# Fitting a nanobody to a helical face of a transposase domain protein

A helical surface that mixes exposed hydrocarbon with charged side chains poses a double problem for a binder. Nonpolar groups must be covered closely, while polar groups need either a partner or continued access to water. Such a site was presented to a nanobody by a transposase DDE domain-containing protein from Rhodospirillales.

Target sequence: MLVLTRVKIGVGGHPIDDLVSDLFSDKAAAQIIGRDYIQSTRDPFTIRKKMDSLLQVISGYDAPTKKRTVKKLIKHDFITARVVIVNGWVLSETEVTLCTLALTS

Starting nanobody: QVQLQESGGGLVQAGGSLRLSCAASGTIYSIDAGGWYRQAPGKERELVASIFLDDITNYADSVKGRFTISRDNAKNTVYLQMNSLKPEDTAVYYCAVFVPRRGPDEEGNVYWGQGTQVTVSS

The predicted pose of the binder on its target:
Amino acid sequence: MLVLTRVKIGVGGHPIDDLVSDLFSDKAAAQIIGRDYIQSTRDPFTIRKKMDSLLQVISGYDAPTKKRTVKKLIKHDFITARVVIVNGWVLSETEVTLCTLALTS
Amino acid sequence: QVQLQESGGGLVQAGGSLRLSCAASGTIYSIDAGGWYRQAPGKERELVASIFLDDITNYADSVKGRFTISRDNAKNTVYLQMNSLKPEDTAVYYCAVFVPRRGPDEEGNVYWGQGTQVTVSS
Repeated sequence: MLVLTRVKIGVGGHPIDDLVSDLFSDKAAAQIIGRDYIQSTRDPFTIRKKMDSLLQVISGYDAPTKKRTVKKLIKHDFITARVVIVNGWVLSETEVTLCTLALTS
Repeated sequence: QVQLQESGGGLVQAGGSLRLSCAASGTIYSIDAGGWYRQAPGKERELVASIFLDDITNYADSVKGRFTISRDNAKNTVYLQMNSLKPEDTAVYYCAVFVPRRGPDEEGNVYWGQGTQVTVSS
């Protein structure tokens, strides 16, 4: 059983892994959410475009700025009701996009 | 620029099989998503099957169990195996691929093939 929570975990290595670890308690849980989200869609190209756009938005920032930027995007998604439901979990569009990016690391 | 070459369409009897191929060429950094769409006369284009990353597949309900999408990453080619074909499957089939952005001022793009006719006779 996997539990998705927001927990700060500092794990060195690949930049996307650091972001996933900072926002989720378990990379494997993020990967399961990402896979399930992709498999439920009729629009895989929009998901892929969102993955690319998120990477572009944070490109060139240092790690603290990447983290702040992602948290800002998550907050904005919730404020504007840009959320999805995956396996009963309510996630912002930015969070679920991070889950899909966890599949590429 | 990315160019897609579709092949494998044609005329087939109901119950028959066809295999569509979509070979991508040109300036290709990666293909992280591929799909097949179809459009029958007077209807909207619909997603038939997609493959995301290496192994995540989706299918329209009308084709589940009959069609299989796959790809060969070394050849930048996406395939659609179509078995147990029905007259309802008659349409122009379009391949699409997503090629990620090359730099900060560009967007990743979806590229479309020209389409290949599949006709299933009763």

All structures and outcomes came from a model's prediction and appraisal of the interface, and none was confirmed by experiment. Residues are numbered sequentially along each chain, without an antibody numbering scheme, and belong to the nanobody unless assigned to the target. Each candidate was made from the running best and compared with it.

## The surface around the target's Phe45

The first candidate had threonine in place of Val110, in the CDR3 loop, and computed binding went up. Both side chains lay against the target's Phe45, threonine keeping valine's shape while exchanging a methyl for a hydroxyl. Elsewhere, Glu107 gained a salt bridge and Gly108 a backbone hydrogen bond to the target's Lys49, while Arg101 traded its salt bridge with target Asp52 for contact with target Leu55. The benefit may therefore have come from a resettled loop. This candidate became the running best.

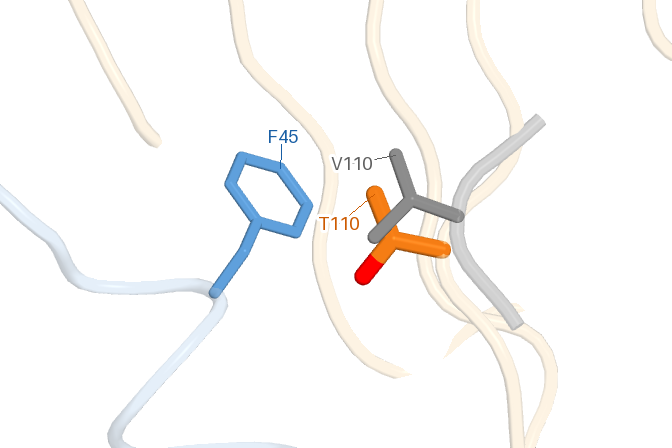
Threonine (orange) in place of Val110 (gray), with the target's Phe45 in blue. Dashes in these pictures mark polar contacts in a single prediction; the text follows the consensus of the predictions, so the two can differ.

Glycine in place of Leu53, valine in place of Ile56 and isoleucine in place of Thr57, all in CDR2, weakened the modelled interaction. Glycine gave up leucine's contacts with the target's Leu103 and Thr104. Valine still met the target's Arg35 and Ile38 but no longer its Gln39, which instead formed a hydrogen bond with the backbone of Ile57. Lost nonpolar contact was a plausible cause, though no single substitution could be blamed.

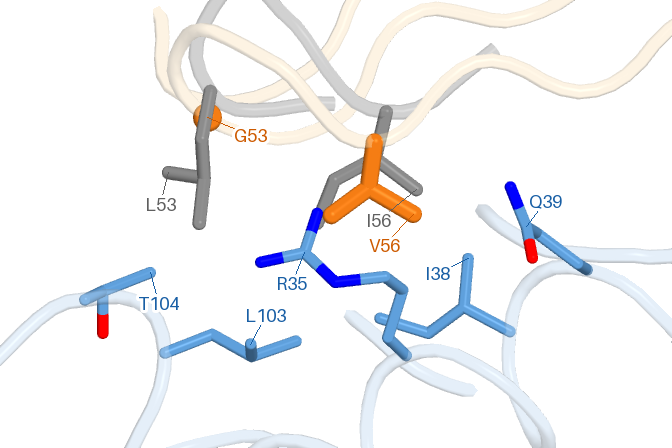
Valine in place of Ile56 and glycine in place of Leu53, with the target's Arg35, Ile38, Gln39, Leu103 and Thr104.

Tyrosine in place of Thr110 was predicted to be strongly deleterious. Threonine had rested on the target's Phe45, but with tyrosine the model could not place the nanobody reliably. A large ring probably did not fit a space that had accepted valine and threonine.

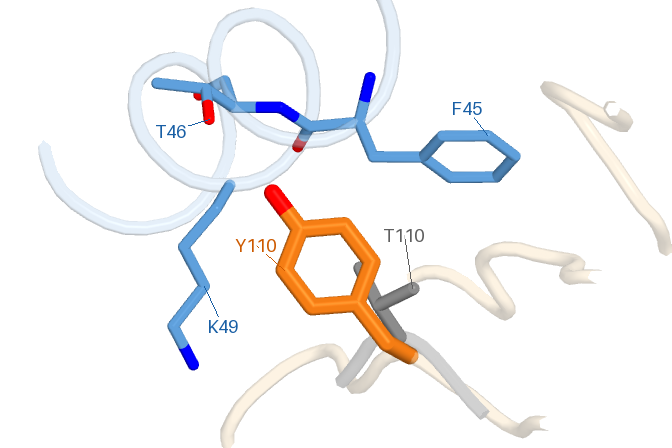
Tyrosine in place of Thr110, with the target's Phe45, Thr46 and Lys49.

With alanine in place of Gly35, in CDR1, computed binding went down. The added methyl met the target's Phe45, which glycine had only grazed, and Phe52 gained contact with the target's Ile47 and Met51. However, Leu47 parted from target Pro44 and Arg101 from target Leu55, suggesting that even a small addition here shifted the fit.

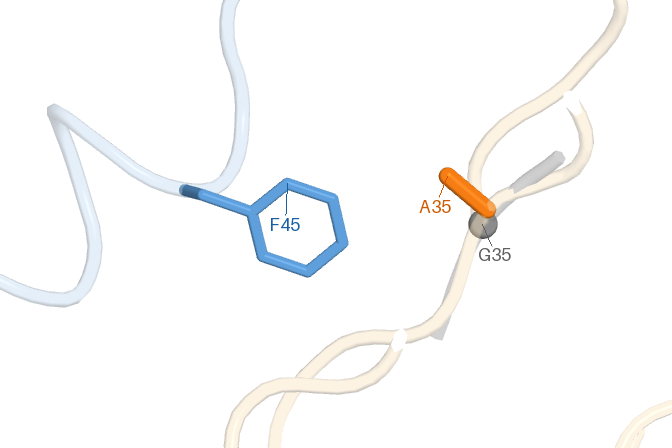
Alanine in place of Gly35, beside the target's Phe45.

Proline in place of Phe98 made the nanobody far less likely to bind, by the model. This CDR3 ring had touched the target's Phe45, Arg48, Lys49 and Asp52, and no dependable arrangement emerged without it. Proline removed a broad surface and also a backbone NH, so it may have disturbed both the contact and the base of the loop.

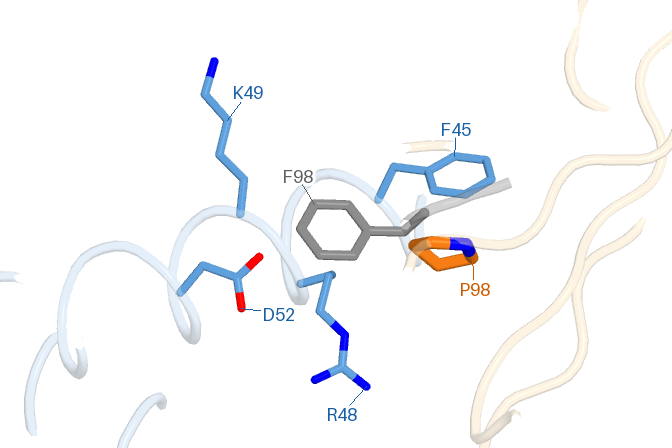
Proline in place of Phe98, with the target's Phe45, Arg48, Lys49 and Asp52.

A candidate with lysine in place of Gly108, glutamine in place of Asn109 and isoleucine in place of Thr110 sent computed binding sharply down. The backbone of Gly108 had hydrogen-bonded to the target's Lys49 and Asp52, Asn109 had been marginal, and Thr110 had met the target's Phe45. The new complex was too uncertain to interpret. Glycine may have allowed a turn that lysine resisted, but that change was not tested alone.

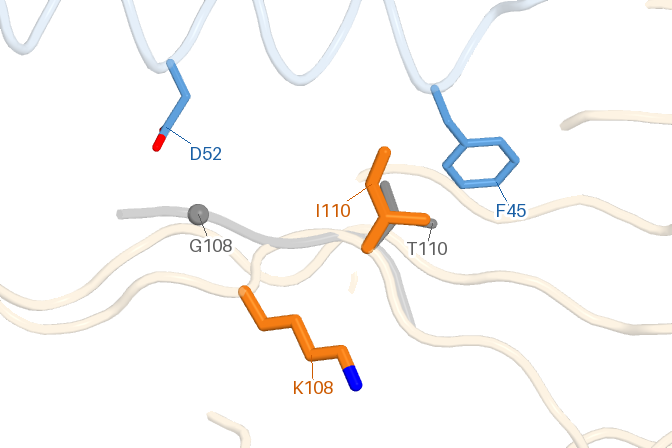
Lysine in place of Gly108 and isoleucine in place of Thr110, laid onto the earlier design's pose, with the target's Phe45 and Asp52.

Leucine in place of Ala33, in CDR1, made the modelled interaction much stronger. Alanine had reached only the target's Phe45, whereas leucine also reached its Pro44 and Arg48. The longer side chain probably filled a space bordered by the two rings and the hydrocarbon stem of the arginine. Phe52 moved from target Pro44 to target Met51, and Leu53 lost touch with target Thr104. Leu33 joined Thr110 in the running best.

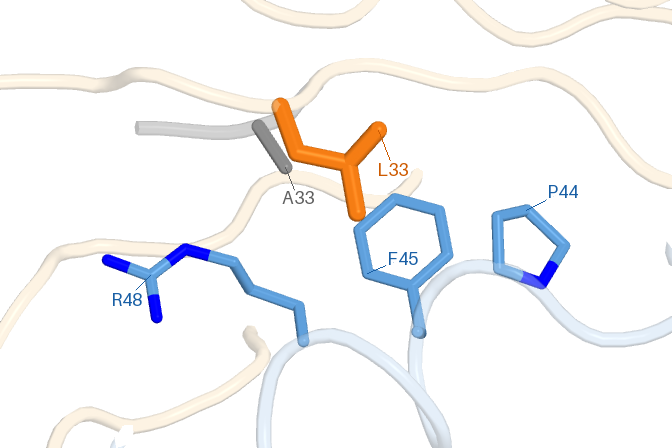
Leucine in place of Ala33, with the target's Pro44, Phe45 and Arg48.

## The flanking contacts of CDR2 and CDR3

Serine in place of Leu53 was predicted to be deleterious. Leucine had lain against the target's Leu103, while serine found no lasting partner, and Arg101 also lost contact with target Leu55. As with the earlier glycine, a nonpolar contact seemed to have been removed without adequate replacement.

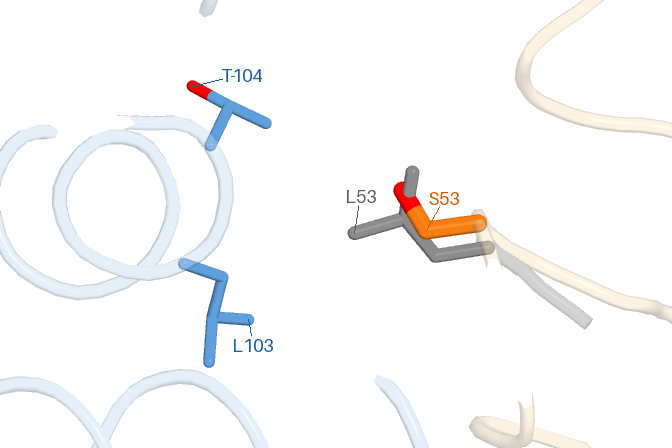
Serine in place of Leu53, with the target's Leu103 and Thr104.

Phenylalanine in place of Val97 left computed binding about the same. Either residue only brushed the target's Phe45, so the extra bulk apparently added little to the interface. Phe52 lost contact with target Arg48, and the substitution was not kept.

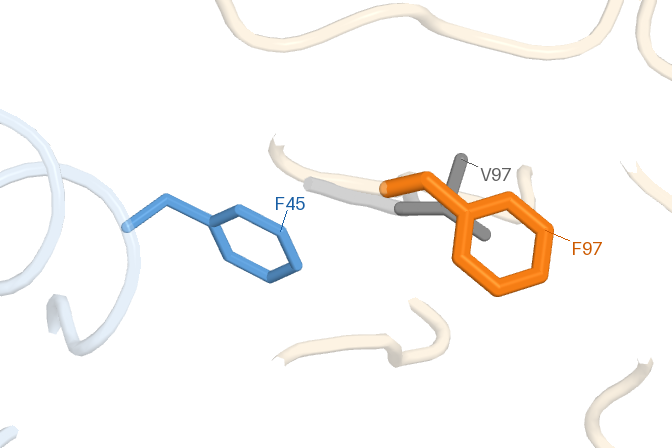
Phenylalanine in place of Val97, with the target's Phe45.

Histidine in place of Arg101 was predicted to be neutral. It preserved the backbone hydrogen bond to the target's Asp52 and the packing against that residue and target Leu55. It added a side-chain hydrogen bond to the same aspartate and contact with target Gln56, to which the backbone of Glu106 now bonded, while Phe52 again left target Arg48. The extra polar contacts perhaps only repaid the cost of displacing water. Arg101 stayed.

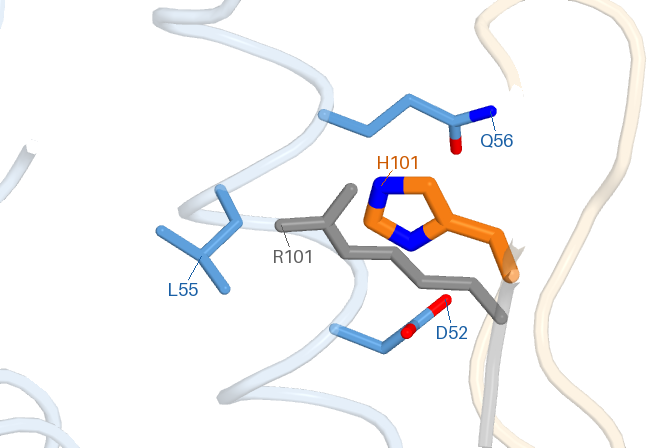
Histidine in place of Arg101, with the target's Asp52, Leu55 and Gln56.

Combining valine in place of Leu33, aspartate in place of Glu107 and aspartate in place of Asn109 weakened the modelled interaction. Valine touched the same target residues as leucine, though perhaps less snugly. The shorter acid at 107 lost the salt bridge to the target's Lys49, and Asp109 had no stable contact. Asn58 also lost a hydrogen bond to the backbone of target Ile38. Any of these could have contributed.

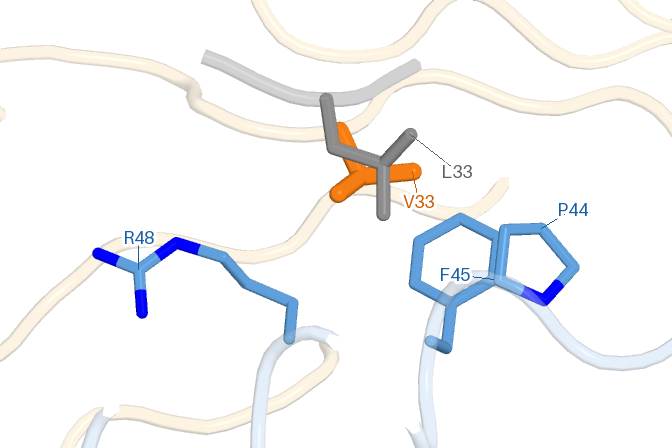
Valine in place of Leu33, with the target's Pro44, Phe45 and Arg48.

With arginine in place of Pro104, computed binding was essentially unchanged. Proline had skimmed the target's Gln56 and Ser59, and arginine lay against that serine and hydrogen-bonded to it, while Arg101 lost target Leu55. A bond at the rim was probably worth little, and Pro104 was retained.

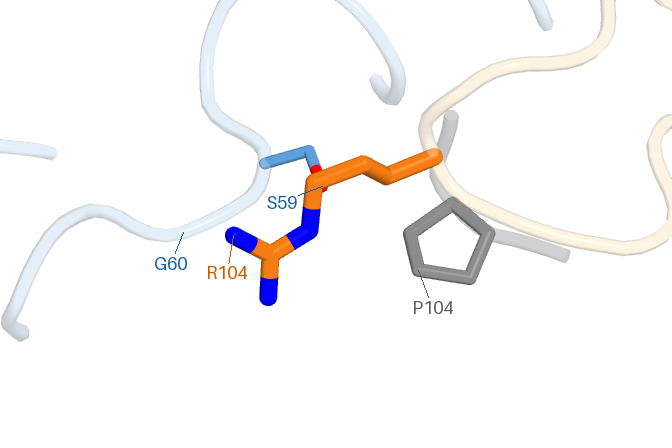
Arginine in place of Pro104, with the target's Ser59 and Gly60.

## The target's stretch from Ile38 to Arg48

Leucine in place of Gly34, glutamine in place of Asn58 and glutamine in place of Phe98 together made binding far less likely, by the model. Gly34 had been at the fringe of the target's Phe45, Asn58 had bonded to the target backbone at Ile38 and Thr41, and Phe98 had covered the central helix. No trustworthy complex was predicted. This agreed with a need for the ring at 98, although the accompanying substitutions prevented a firm attribution.

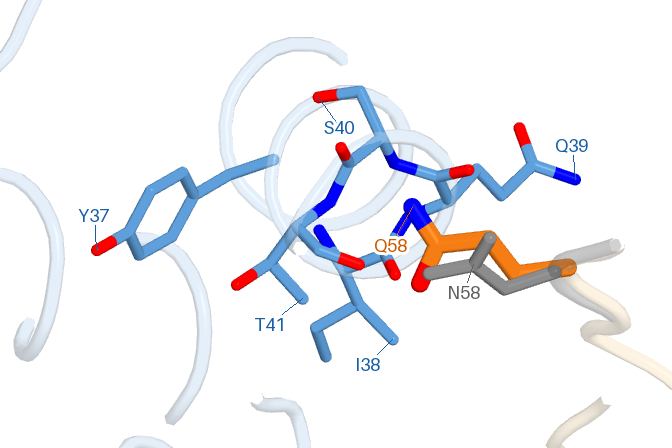
Glutamine in place of Asn58, laid onto the earlier design's pose, with target residues Tyr37 through Thr41.

The modelled interaction became much weaker with tryptophan in place of Asp32, asparagine in place of Asp105 and leucine in place of Asn109. Tryptophan reached the target's Met51, Leu55, Leu101 and Thr104 but forfeited aspartate's salt bridge to target Arg48. Leu33 also left that arginine, and framework Leu47 slid from the target's Arg42 and Pro44 to its Asp43. Neither new CDR3 residue held a contact, so the lost charge pair and altered seating were reasonable, if unproven, explanations.

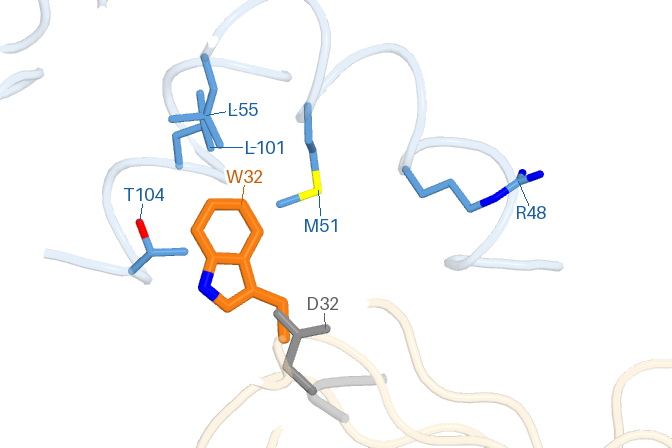
Tryptophan in place of Asp32, with the target's Arg48, Met51, Leu55, Leu101 and Thr104.

Tryptophan in place of Leu33, methionine in place of Phe52 and glutamine in place of Ala96 were jointly predicted to be strongly deleterious. Tryptophan kept the target's Pro44 and Phe45 but missed its Arg48. Methionine retained the target's Ile38 and Arg48 and exchanged its Met51 and Leu103 for its Pro44. Glutamine, like alanine, met target Phe45, but Tyr37, Leu47 and Ser50 each lost a contact. The two enlarged side chains may have crowded the centre of the site.

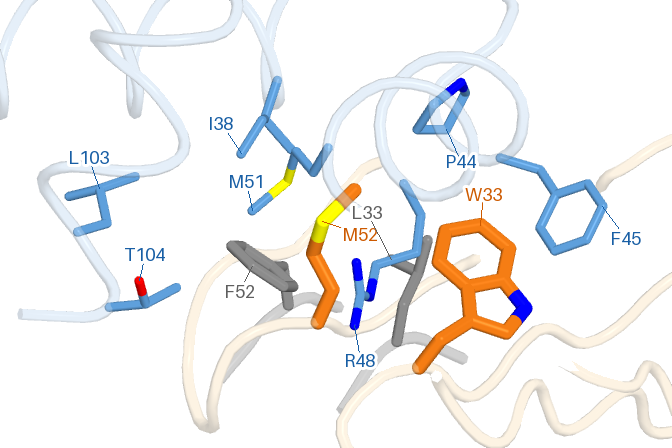
Methionine in place of Phe52 and tryptophan in place of Leu33, with target residues including Ile38, Pro44, Phe45 and Arg48.

## CDR2 between the target's Arg35 and Leu103

With serine in place of Leu53, asparagine in place of Asp54 and phenylalanine in place of Asn58, computed binding went up. Serine surrendered the packing against the target's Leu103, but Asn54, where aspartate had been unengaged, hydrogen-bonded to that residue's backbone and touched target Thr104. Phe58 replaced asparagine's hydrogen bonds with contact across the target's Arg35, Ile38 and Gln39, and the backbone of Tyr59 bonded to that glutamine. Since Ser53 alone had been unfavorable, the gain presumably depended on one or both of its companions. All three were carried into the running best.

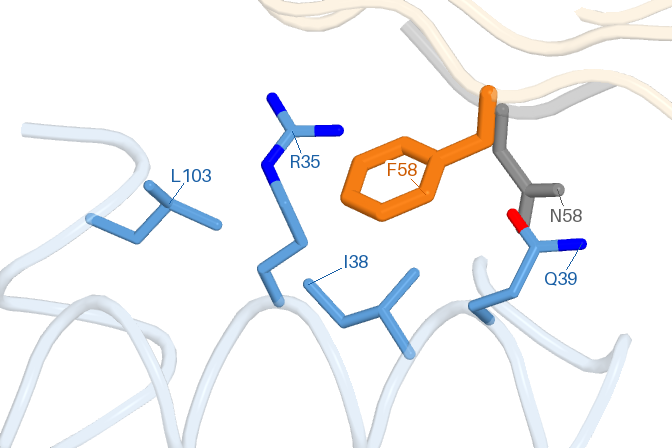
Phenylalanine in place of Asn58, with the old binder laid onto the new pose beside the target's Arg35, Ile38, Gln39 and Leu103.

Aspartate in place of Asn54 made the modelled interaction much weaker. The bond to the backbone of target Leu103 and the contact with target Thr104 disappeared, and Ser50 and Phe52 left target Pro44, although Asp55 gained a salt bridge to target Arg35. This single reversal showed that Asn54 mattered in this setting, probably because an amide can donate a hydrogen bond to a backbone carbonyl and a carboxylate cannot.

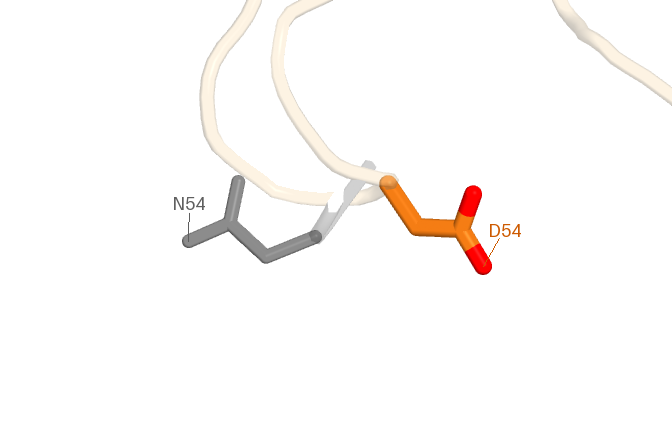
Aspartate in place of Asn54, with the old binder laid onto the new pose and no target residue near enough to be drawn.

Aspartate in place of Ile56 lowered computed binding greatly. It formed a salt bridge with the target's Arg35, but isoleucine's contact with target Leu103 was lost, as was that of Ser50 with target Pro44. The new charge pair apparently could not make up for the missing hydrocarbon.

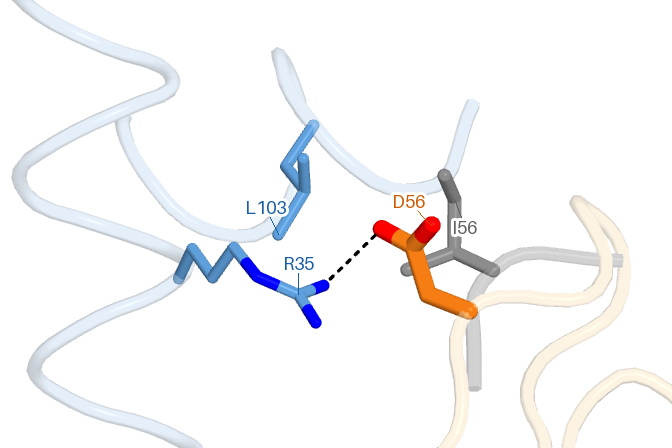
Aspartate in place of Ile56, with the target's Arg35 and Leu103.

## The interface as a whole

The overall best carried Leu33, Ser53, Asn54, Phe58 and Thr110. Its complex was predicted with confidence, and by the model it was far more likely to bind than the starting nanobody.

Final sequence: QVQLQESGGGLVQAGGSLRLSCAASGTIYSIDLGGWYRQAPGKERELVASIFSNDITFYADSVKGRFTISRDNAKNTVYLQMNSLKPEDTAVYYCAVFVPRRGPDEEGNTYWGQGTQVTVSS

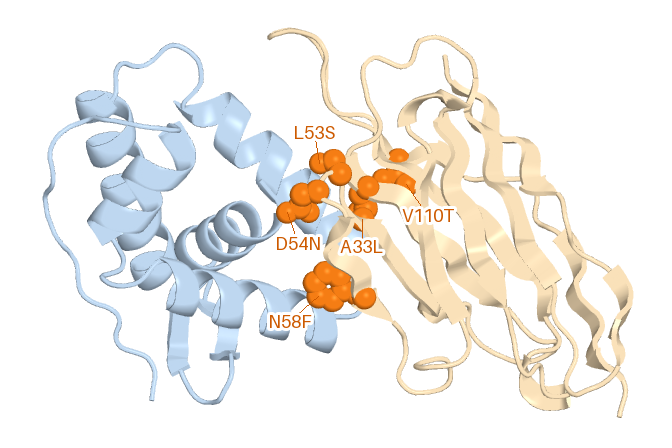
The final complex, with the target pale blue, the nanobody pale orange and the side chains that differ from the start as orange spheres.

The predictions favored a closely fitted enclosure for the target's Pro44 and Phe45, with leucine at binder position 33, phenylalanine at 98 and a compact threonine at 110, supported by Tyr37, Leu47, Phe52 and the small Gly35 and Ala96. Around it, they favored acids able to reach the target's bases, Asp32 for its Arg48 and Glu107 for its Lys49, along with the backbone bonds of Gly108. In CDR2, the preferred combination was a hydrogen bond donor at 54 and a nonpolar side chain at 56, both facing target Leu103, with an aromatic ring at 58 over target Ile38.

The predictions disfavored candidates that crowded the target's Phe45, removed the ring at 98, or put aspartate at 54 or 56. Additional hydrogen bonds from positions 101 and 104 brought no computed gain.